# Mutating a minibinder against a Complex 1 LYR protein

The target is Complex 1 LYR protein domain-containing protein, from Embryophyta.

Target sequence: MAGVAAPSPTRTRELFRTLLREGRKFSNYNVREYVKRRTIEGFKENKNVSDPSALAAAYDYGVKQLEIIKRQVIVYNLYAPAVKNIMDLKISKPTTS

Starting binder sequence: SEEKRKMLEILRSEEYKEALADALVKYAKGKEPLEKVMKIAYPFQRFMTFANLGNEVSEDDPEIEEVIQEVLADVRELYLKKLEELRAQQ

This is the structural model for those sequences.
Amino acid sequence: MAGVAAPSPTRTRELFRTLLREGRKFSNYNVREYVKRRTIEGFKENKNVSDPSALAAAYDYGVKQLEIIKRQVIVYNLYAPAVKNIMDLKISKPTTS
Amino acid sequence: SEEKRKMLEILRSEEYKEALADALVKYAKGKEPLEKVMKIAYPFQRFMTFANLGNEVSEDDPEIEEVIQEVLADVRELYLKKLEELRAQQ
């Protein structure tokens, strides 16, 4: 009977570091903080999970997110020069002192 | 919420749709199947939406999903037109 193997702690830590590294490639502050937040939250939510099937599913989700993030960095760099207004929506500029 | 409403208006804007379609054409350069290109566009729309809205809305918000699907259909058509324009220049 085939089962789903839990990822090793080393593989899990490497995935975490890789997600953070890829997220830092975005030039937009909101996007960098979003990826960082979601990565940290995702790993915290799974820190005390002991079920191998649940751990493997969480790891696979993280791997899929990494693949998505890598593509999003490429698309973002092609997109961002054209539509910077979207990148500025969430961060209000301070008033001129 | 005001931030959600503003983001939805940006998603529907011609500026956003044109920029995303342009980026997808530059990314794929006519070498990727349309279905694969749209599989990139969908998560990009969600990623940009929730990165800008933060925790102000649920990622399961059905209104956001509805608008994303509406916009995705428009981006698909813009992508195809821009791809044809690119090929005609050659």
């Amino acid at each position: 009977m085939a089962g789903v193997a839990a990822p090793s702690p080393t593989r899990t830590r490497e995935l975490f570091r890789t997600l953070l590294r890829e997220g830092r490639k975005f030039s937009n502050y909101n996007v960098r903080e979003y990826v960082k937040r979601r990565t940290i939250e995702g790993f915290k939510e799974n820190k005390n999970v002991s079920d191998p099937s649940a751990l493997a599913a969480a790891y696979d989700y993280g791997v899929k997110q990494l693949e998505i993030i890598k593509r999003q960095v490429i698309v973002y760099n092609l997109y961002a020069p054209a539509v910077k207004n979207i990148m500025d929506l969430k961060i209000s500029k301070p008033t001129t002192s | 919420s005001e931030e959600k409403r503003k983001m939805l208006e940006i998603l529907r804007s011609e500026e956003y749709k044109e920029a995303l379609a342009d980026a997808l054409v530059k990314y794929a350069k006519g070498k990727e199947p349309l279905e694969k290109v749209m599989k990139i566009a969908y998560p990009f729309q969600r990623f940009m939406t929730f990165a800008n809205l933060g925790n102000e809305v649920s990622e399961d918000d059905p209104e956001i999903e509805e608008v994303i699907q509406e916009v995705l259909a428009d981006v698909r058509e813009l992508y195809l037109k821009k791809l044809e324009e690119l090929r005609a220049q050659q």

All structures and binding effects here are model predictions, not experimental findings.

1. Engineered into the starting binder, our first parent sequence, E15L/K26R/A51S is predicted to loosen binding greatly. In the parent, A51 sits against target V31 and Y34, K26 rests on target L78, and E15 grazes target V83. The mutant cannot be placed reliably on the target. A polar serine may suit the hydrophobic patch poorly, but any of the three mutations could be responsible.

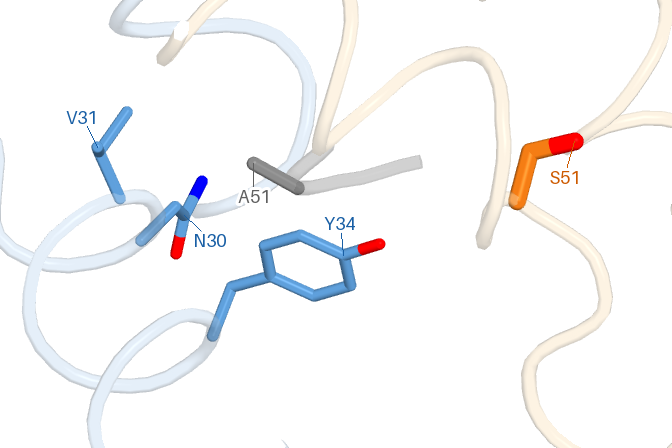
A51S overlaid on the parent's pose near target N30, V31 and Y34, with the old side chain gray, the new one orange and target residues blue. Each close-up shows one of several predicted models, with close polar atoms joined by dashes; some don't hold up in repeat predictions, and the text doesn't count them.

2. The A51Q/N52W mutant is predicted to bind less strongly than the parent sequence. Both positions lie in binder helix 3, where N52 only brushes target N30, I86 and M87. The new contacts are uncertain, but two larger side chains may crowd the spot where alanine fits against target V31 and Y34.

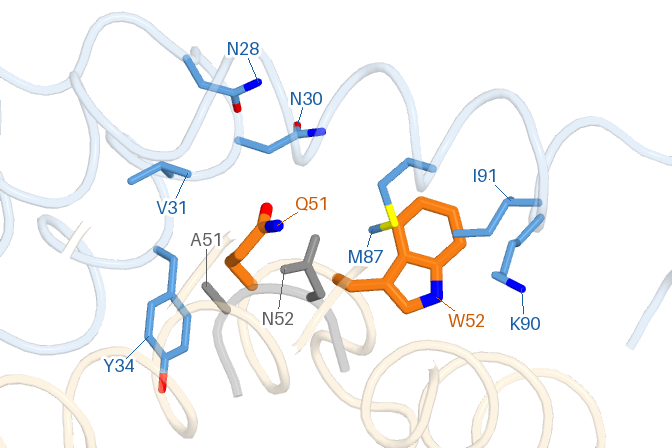
A51Q/N52W beside target N30, V31, Y34 and M87.

3. F47W/G54Y, when placed in the parent sequence, shifts predicted binding very unfavorably. Binder F47, in helix 3, nestles among target F26, V31, Y34 and V35, while loop residue G54 hardly reaches target R37. No dependable complex emerges. Tryptophan keeps the aromatic character, but its larger ring may not fit this cluster.

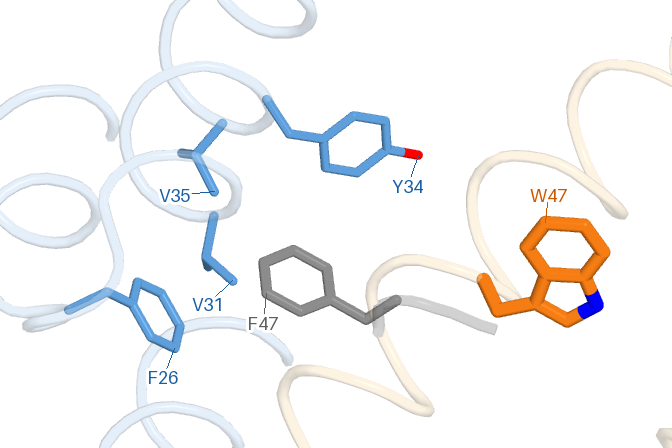
F47W overlaid on the parent's pose among target F26, V31, Y34 and V35.

4. F47I/A51G, applied to this binder, is expected to yield a much looser complex, and its geometry is unresolved. Both mutations trim side chains that meet target V31 and Y34, so lost hydrophobic packing is a plausible cause. Glycine also tends to destabilize helices. The starting binder remains the parent.

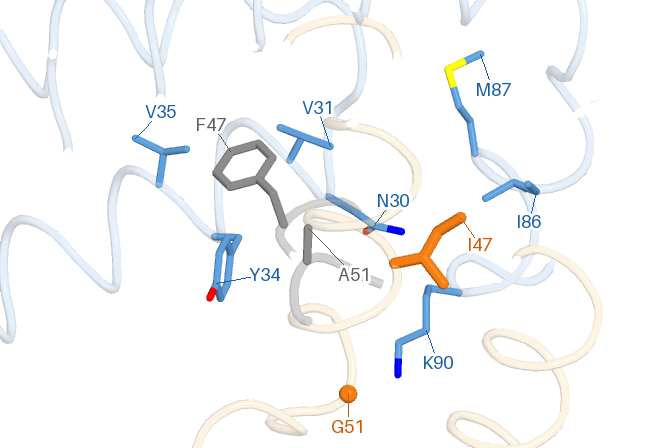
F47I/A51G overlaid on the parent's pose near target N30, V31, Y34 and V35.

5. For A19I/G54Y/E56D, the computed effect on binding is favorable. In helix 2, A19 touches target Y79 and V83, whereas I19 touches target A82 and V83. In the binder loop, Y54 lies against target Y34 and R37, and position 56 still has no lasting contact. Binder Y16 also gains a hydrogen bond to target Y79. The added packing may help, though no mutation is isolated here. This mutant becomes the parent sequence.

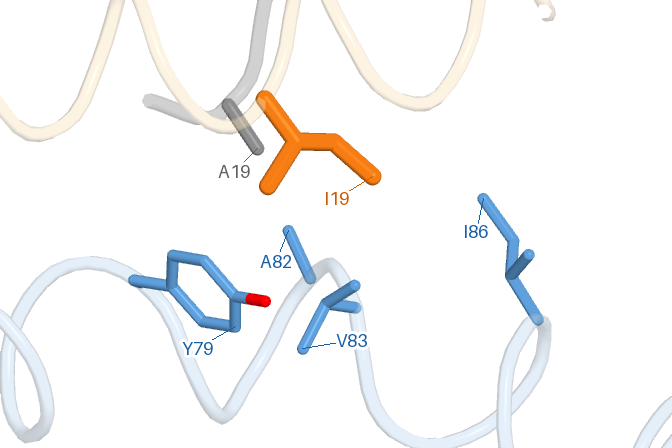
A19I beside target Y79, A82, V83 and I86.

6. Engineered into the new parent, E15F/Y27W sharply loosens modelled binding. In helix 2 of the parent, E15 contacts target I86 and Y27 covers target I74 and V75. The bulkier replacements may not fit, but without a trustworthy pose this remains a guess. Neither is kept.

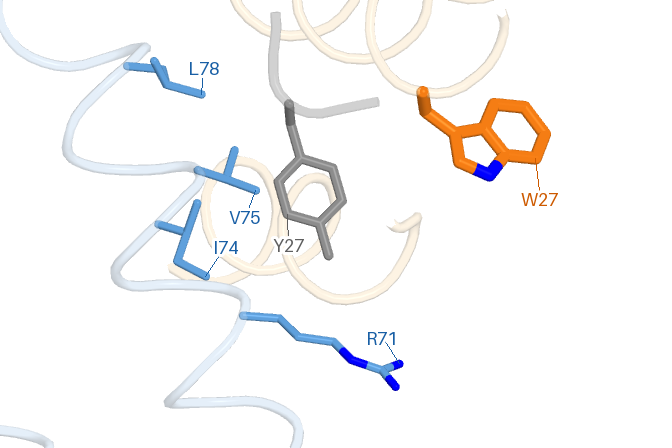
Y27W overlaid on the parent's pose near target R71, I74, V75 and L78.

7. The I19A mutant is expected to bind far less strongly. Isoleucine's branched side chain meets target A82 and V83, and with only a methyl group there, the binder has no convincing placement. This single mutation shows that I19 matters to the prediction in this parent, presumably through hydrophobic packing, and I19 stays.

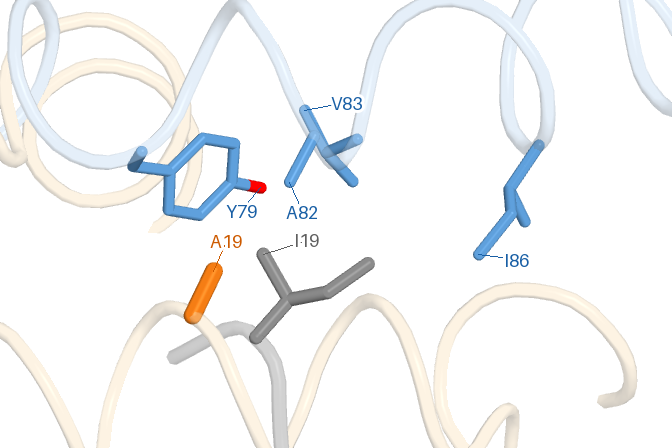
I19A overlaid on the parent's pose near target Y79, A82, V83 and I86.

8. Y54G, when placed in the parent sequence, favorably shifts predicted binding. The loop position gives up its packing against target Y34 and R37, and binder Y16 loses its hydrogen bond to target Y79. Meanwhile, binder K6 picks up target M87, and binder S13 and E15 reach target I91. Removing the ring may let the binder settle better against the target's C-terminal stretch. G54 is carried forward.

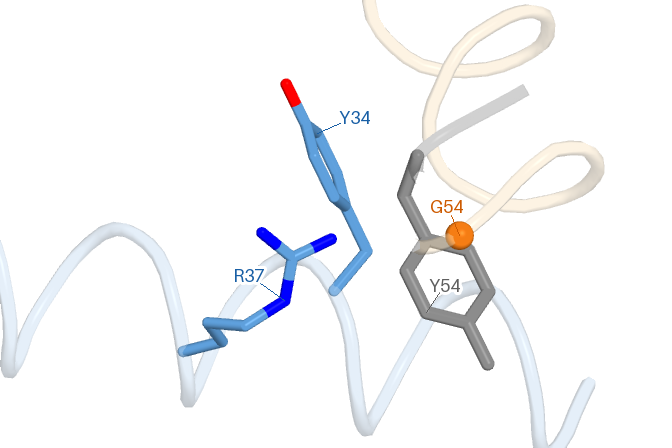
Y54G beside target Y34 and R37.

9. P43E/M48Q, applied to this binder, is predicted to yield a tighter complex. Binder E43 touches target I68, as the proline did. Binder M48 packs against target Y76 and Y79, whereas Q48 makes a backbone hydrogen bond with Y76, hydrogen-bonds to Y79 and touches target I86. Binder F44 and F47 also gain interactions with target Y76. Replacing proline may regularize helix 3, and glutamine may suit the tyrosines' polar groups. Both mutations join the parent sequence.

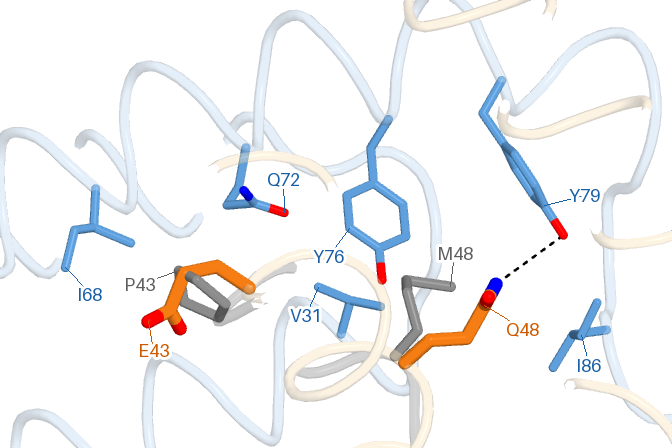
P43E/M48Q with target I68, Q72, Y76, Y79 and I86.

10. For K6E/L20F/F47V, the predicted effect is strongly unfavorable. Binder F47 spans target F26, Y34, V35, R38, I68, I69, Q72 and Y76, but V47 reaches only Y34. Position 6, in helix 1, loses its packing and backbone hydrogen bond with target M87, while position 20 stays marginal. An underfilled pocket at 47 is the likeliest explanation, although K6E may contribute.

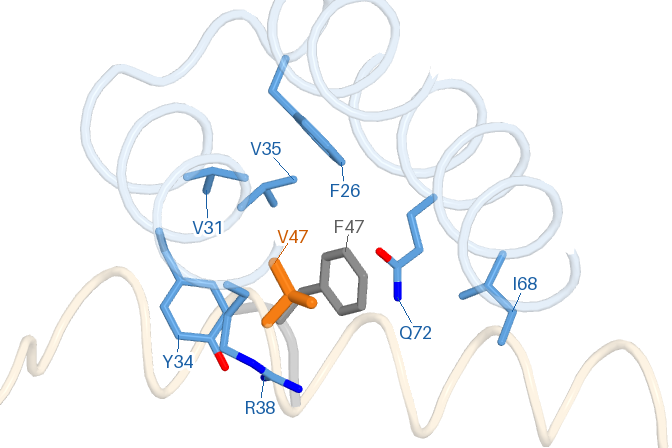
F47V among target F26, Y34, V35, R38, I68 and Q72.

11. Engineered into the same parent, R12F/F50V is expected to loosen binding greatly. Binder position 12 has no stable contact either way, and V50, like F50, touches target Y34. Elsewhere, binder E15 loses target I91, Y16 loses target Y79, and F44 loses its backbone hydrogen bond with target Y76. Valine may support the target's tyrosine less well than an aromatic ring, but the local contacts do not explain so large a drop.

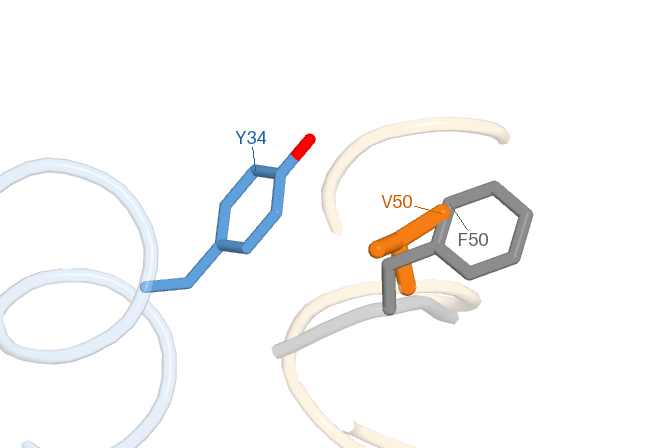
F50V beside target Y34.

12. The I19A/L80I mutant is predicted to bind more strongly. Binder A19 keeps target Y79 but lets go of A82 and V83, and position 80, in helix 4, has no persistent contact before or after. Binder M7 gains target M87, while Y16 loses target I86. These contacts do not account for the gain. Since I19A alone fares badly in mutant 7, either L80I or the intervening mutations seem to change what position 19 needs. Both mutations are adopted.

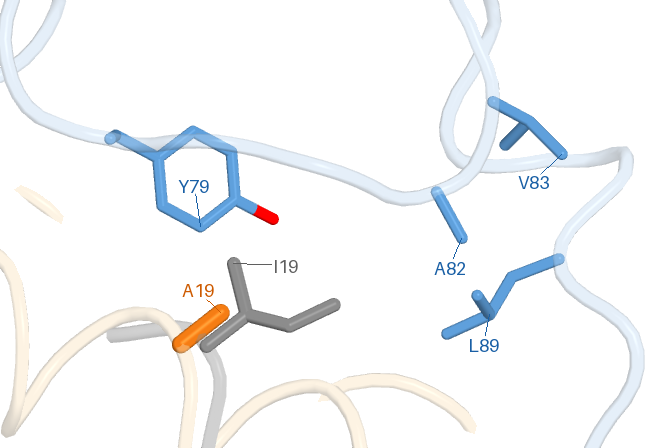
I19A beside target Y79, A82, V83 and L89.

13. Y16H/I40T, when placed in this parent sequence, unfavorably shifts computed binding. Binder H16 retains the packing against target Y79 and adds a hydrogen bond to it. In helix 3, T40 keeps a backbone hydrogen bond with target Q72 but loses isoleucine's contacts with target R71 and V75. That lost nonpolar contact may outweigh the new bond, and the parent is unchanged.

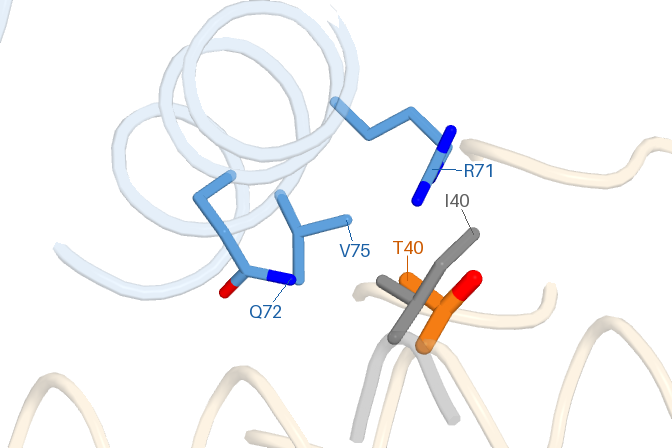
I40T beside target R71, Q72 and V75.

14. A19L yields a binder predicted to be about equivalent to the parent sequence. Leucine keeps alanine's contact with target Y79 and extends to target P81. The extra contact brings no clear benefit, suggesting that bulk here matters little in this parent, so A19 is retained.

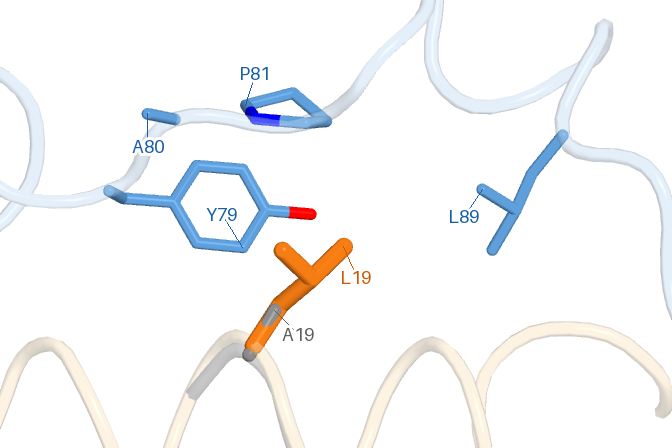
A19L beside target Y79, A80, P81 and L89.

15. For Y16T/K26R/N55Y, the modelled effect on binding is unfavorable. Each position keeps its partner: T16 meets target Y79, R26 meets target L78, and loop residue Y55 hydrogen-bonds to target R37, now packing against it too. Binder helix 2 gains contacts, but in helix 1, K6 and I10 lose target M87 and E9 loses target I91. The binder may be shifting at the expense of helix 1, and the mutant is set aside.

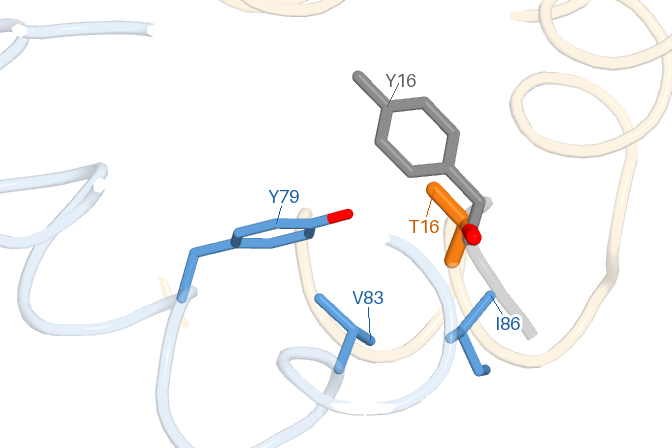
Y16T beside target Y79, V83 and I86.

16. Engineered into the parent sequence, K6I/Y27K/E43D is predicted to loosen binding severely. In the parent, K6 lies against target M87, Y27 against target I74 and V75, and E43 against target I68. The mutant's binding mode is unclear. Lysine may be a poor cover for a hydrophobic patch, and aspartate favors helices less than glutamate does, but the effects cannot be separated.

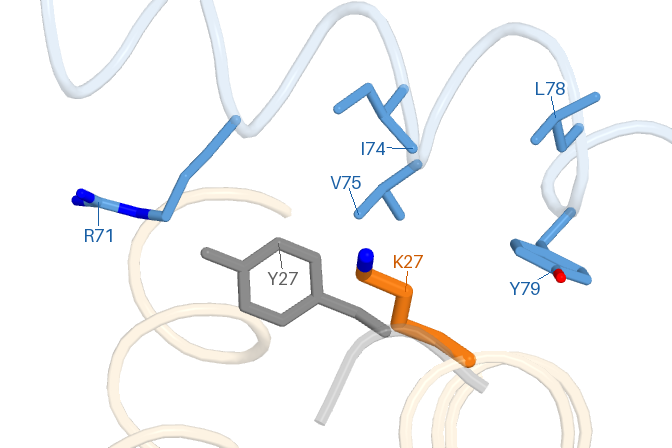
Y27K overlaid on the parent's pose near target R71, I74, V75, L78 and Y79.

The best design overall is mutant 12, which differs from the start by P43E/M48Q/E56D/L80I and is predicted to bind far better.

Final binder sequence: SEEKRKMLEILRSEEYKEALADALVKYAKGKEPLEKVMKIAYEFQRFQTFANLGNDVSEDDPEIEEVIQEVLADVRELYIKKLEELRAQQ

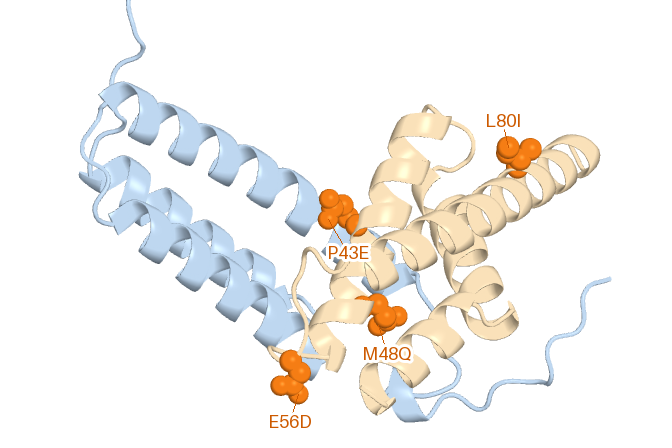
The final complex, with the target pale blue, the binder pale orange and the side chains that differ from the start as orange spheres.

The predictions favor a binder that presents hydrophobic side chains from helix 3 to the target's helices. Binder F47 fills the pocket between target F26, Y34, V35, I68 and I69. Around it, F44 covers target V75, Y76 and Y79, I40 meets target R71 and V75, and F50 and the small A51 sit against target Y34. Helix 2 adds aromatic packing, with Y16 on target Y79 and Y27 on target I74 and V75, while helix 1 holds target I86, M87 and I91.

Beside this core, the predictions favor the polar pair E43 and Q48 over proline and methionine, and glycine over tyrosine at binder position 54. The preferred size at position 19 depends on the rest of the sequence. The predictions disfavor mutants that resize F47 or A51, shrink F50, replace Y16 or Y27, or make I40 polar, although each of these changes is tested only alongside others. Added contacts alone are a poor guide to predicted binding, so each mutation is best judged in the sequence that will carry it.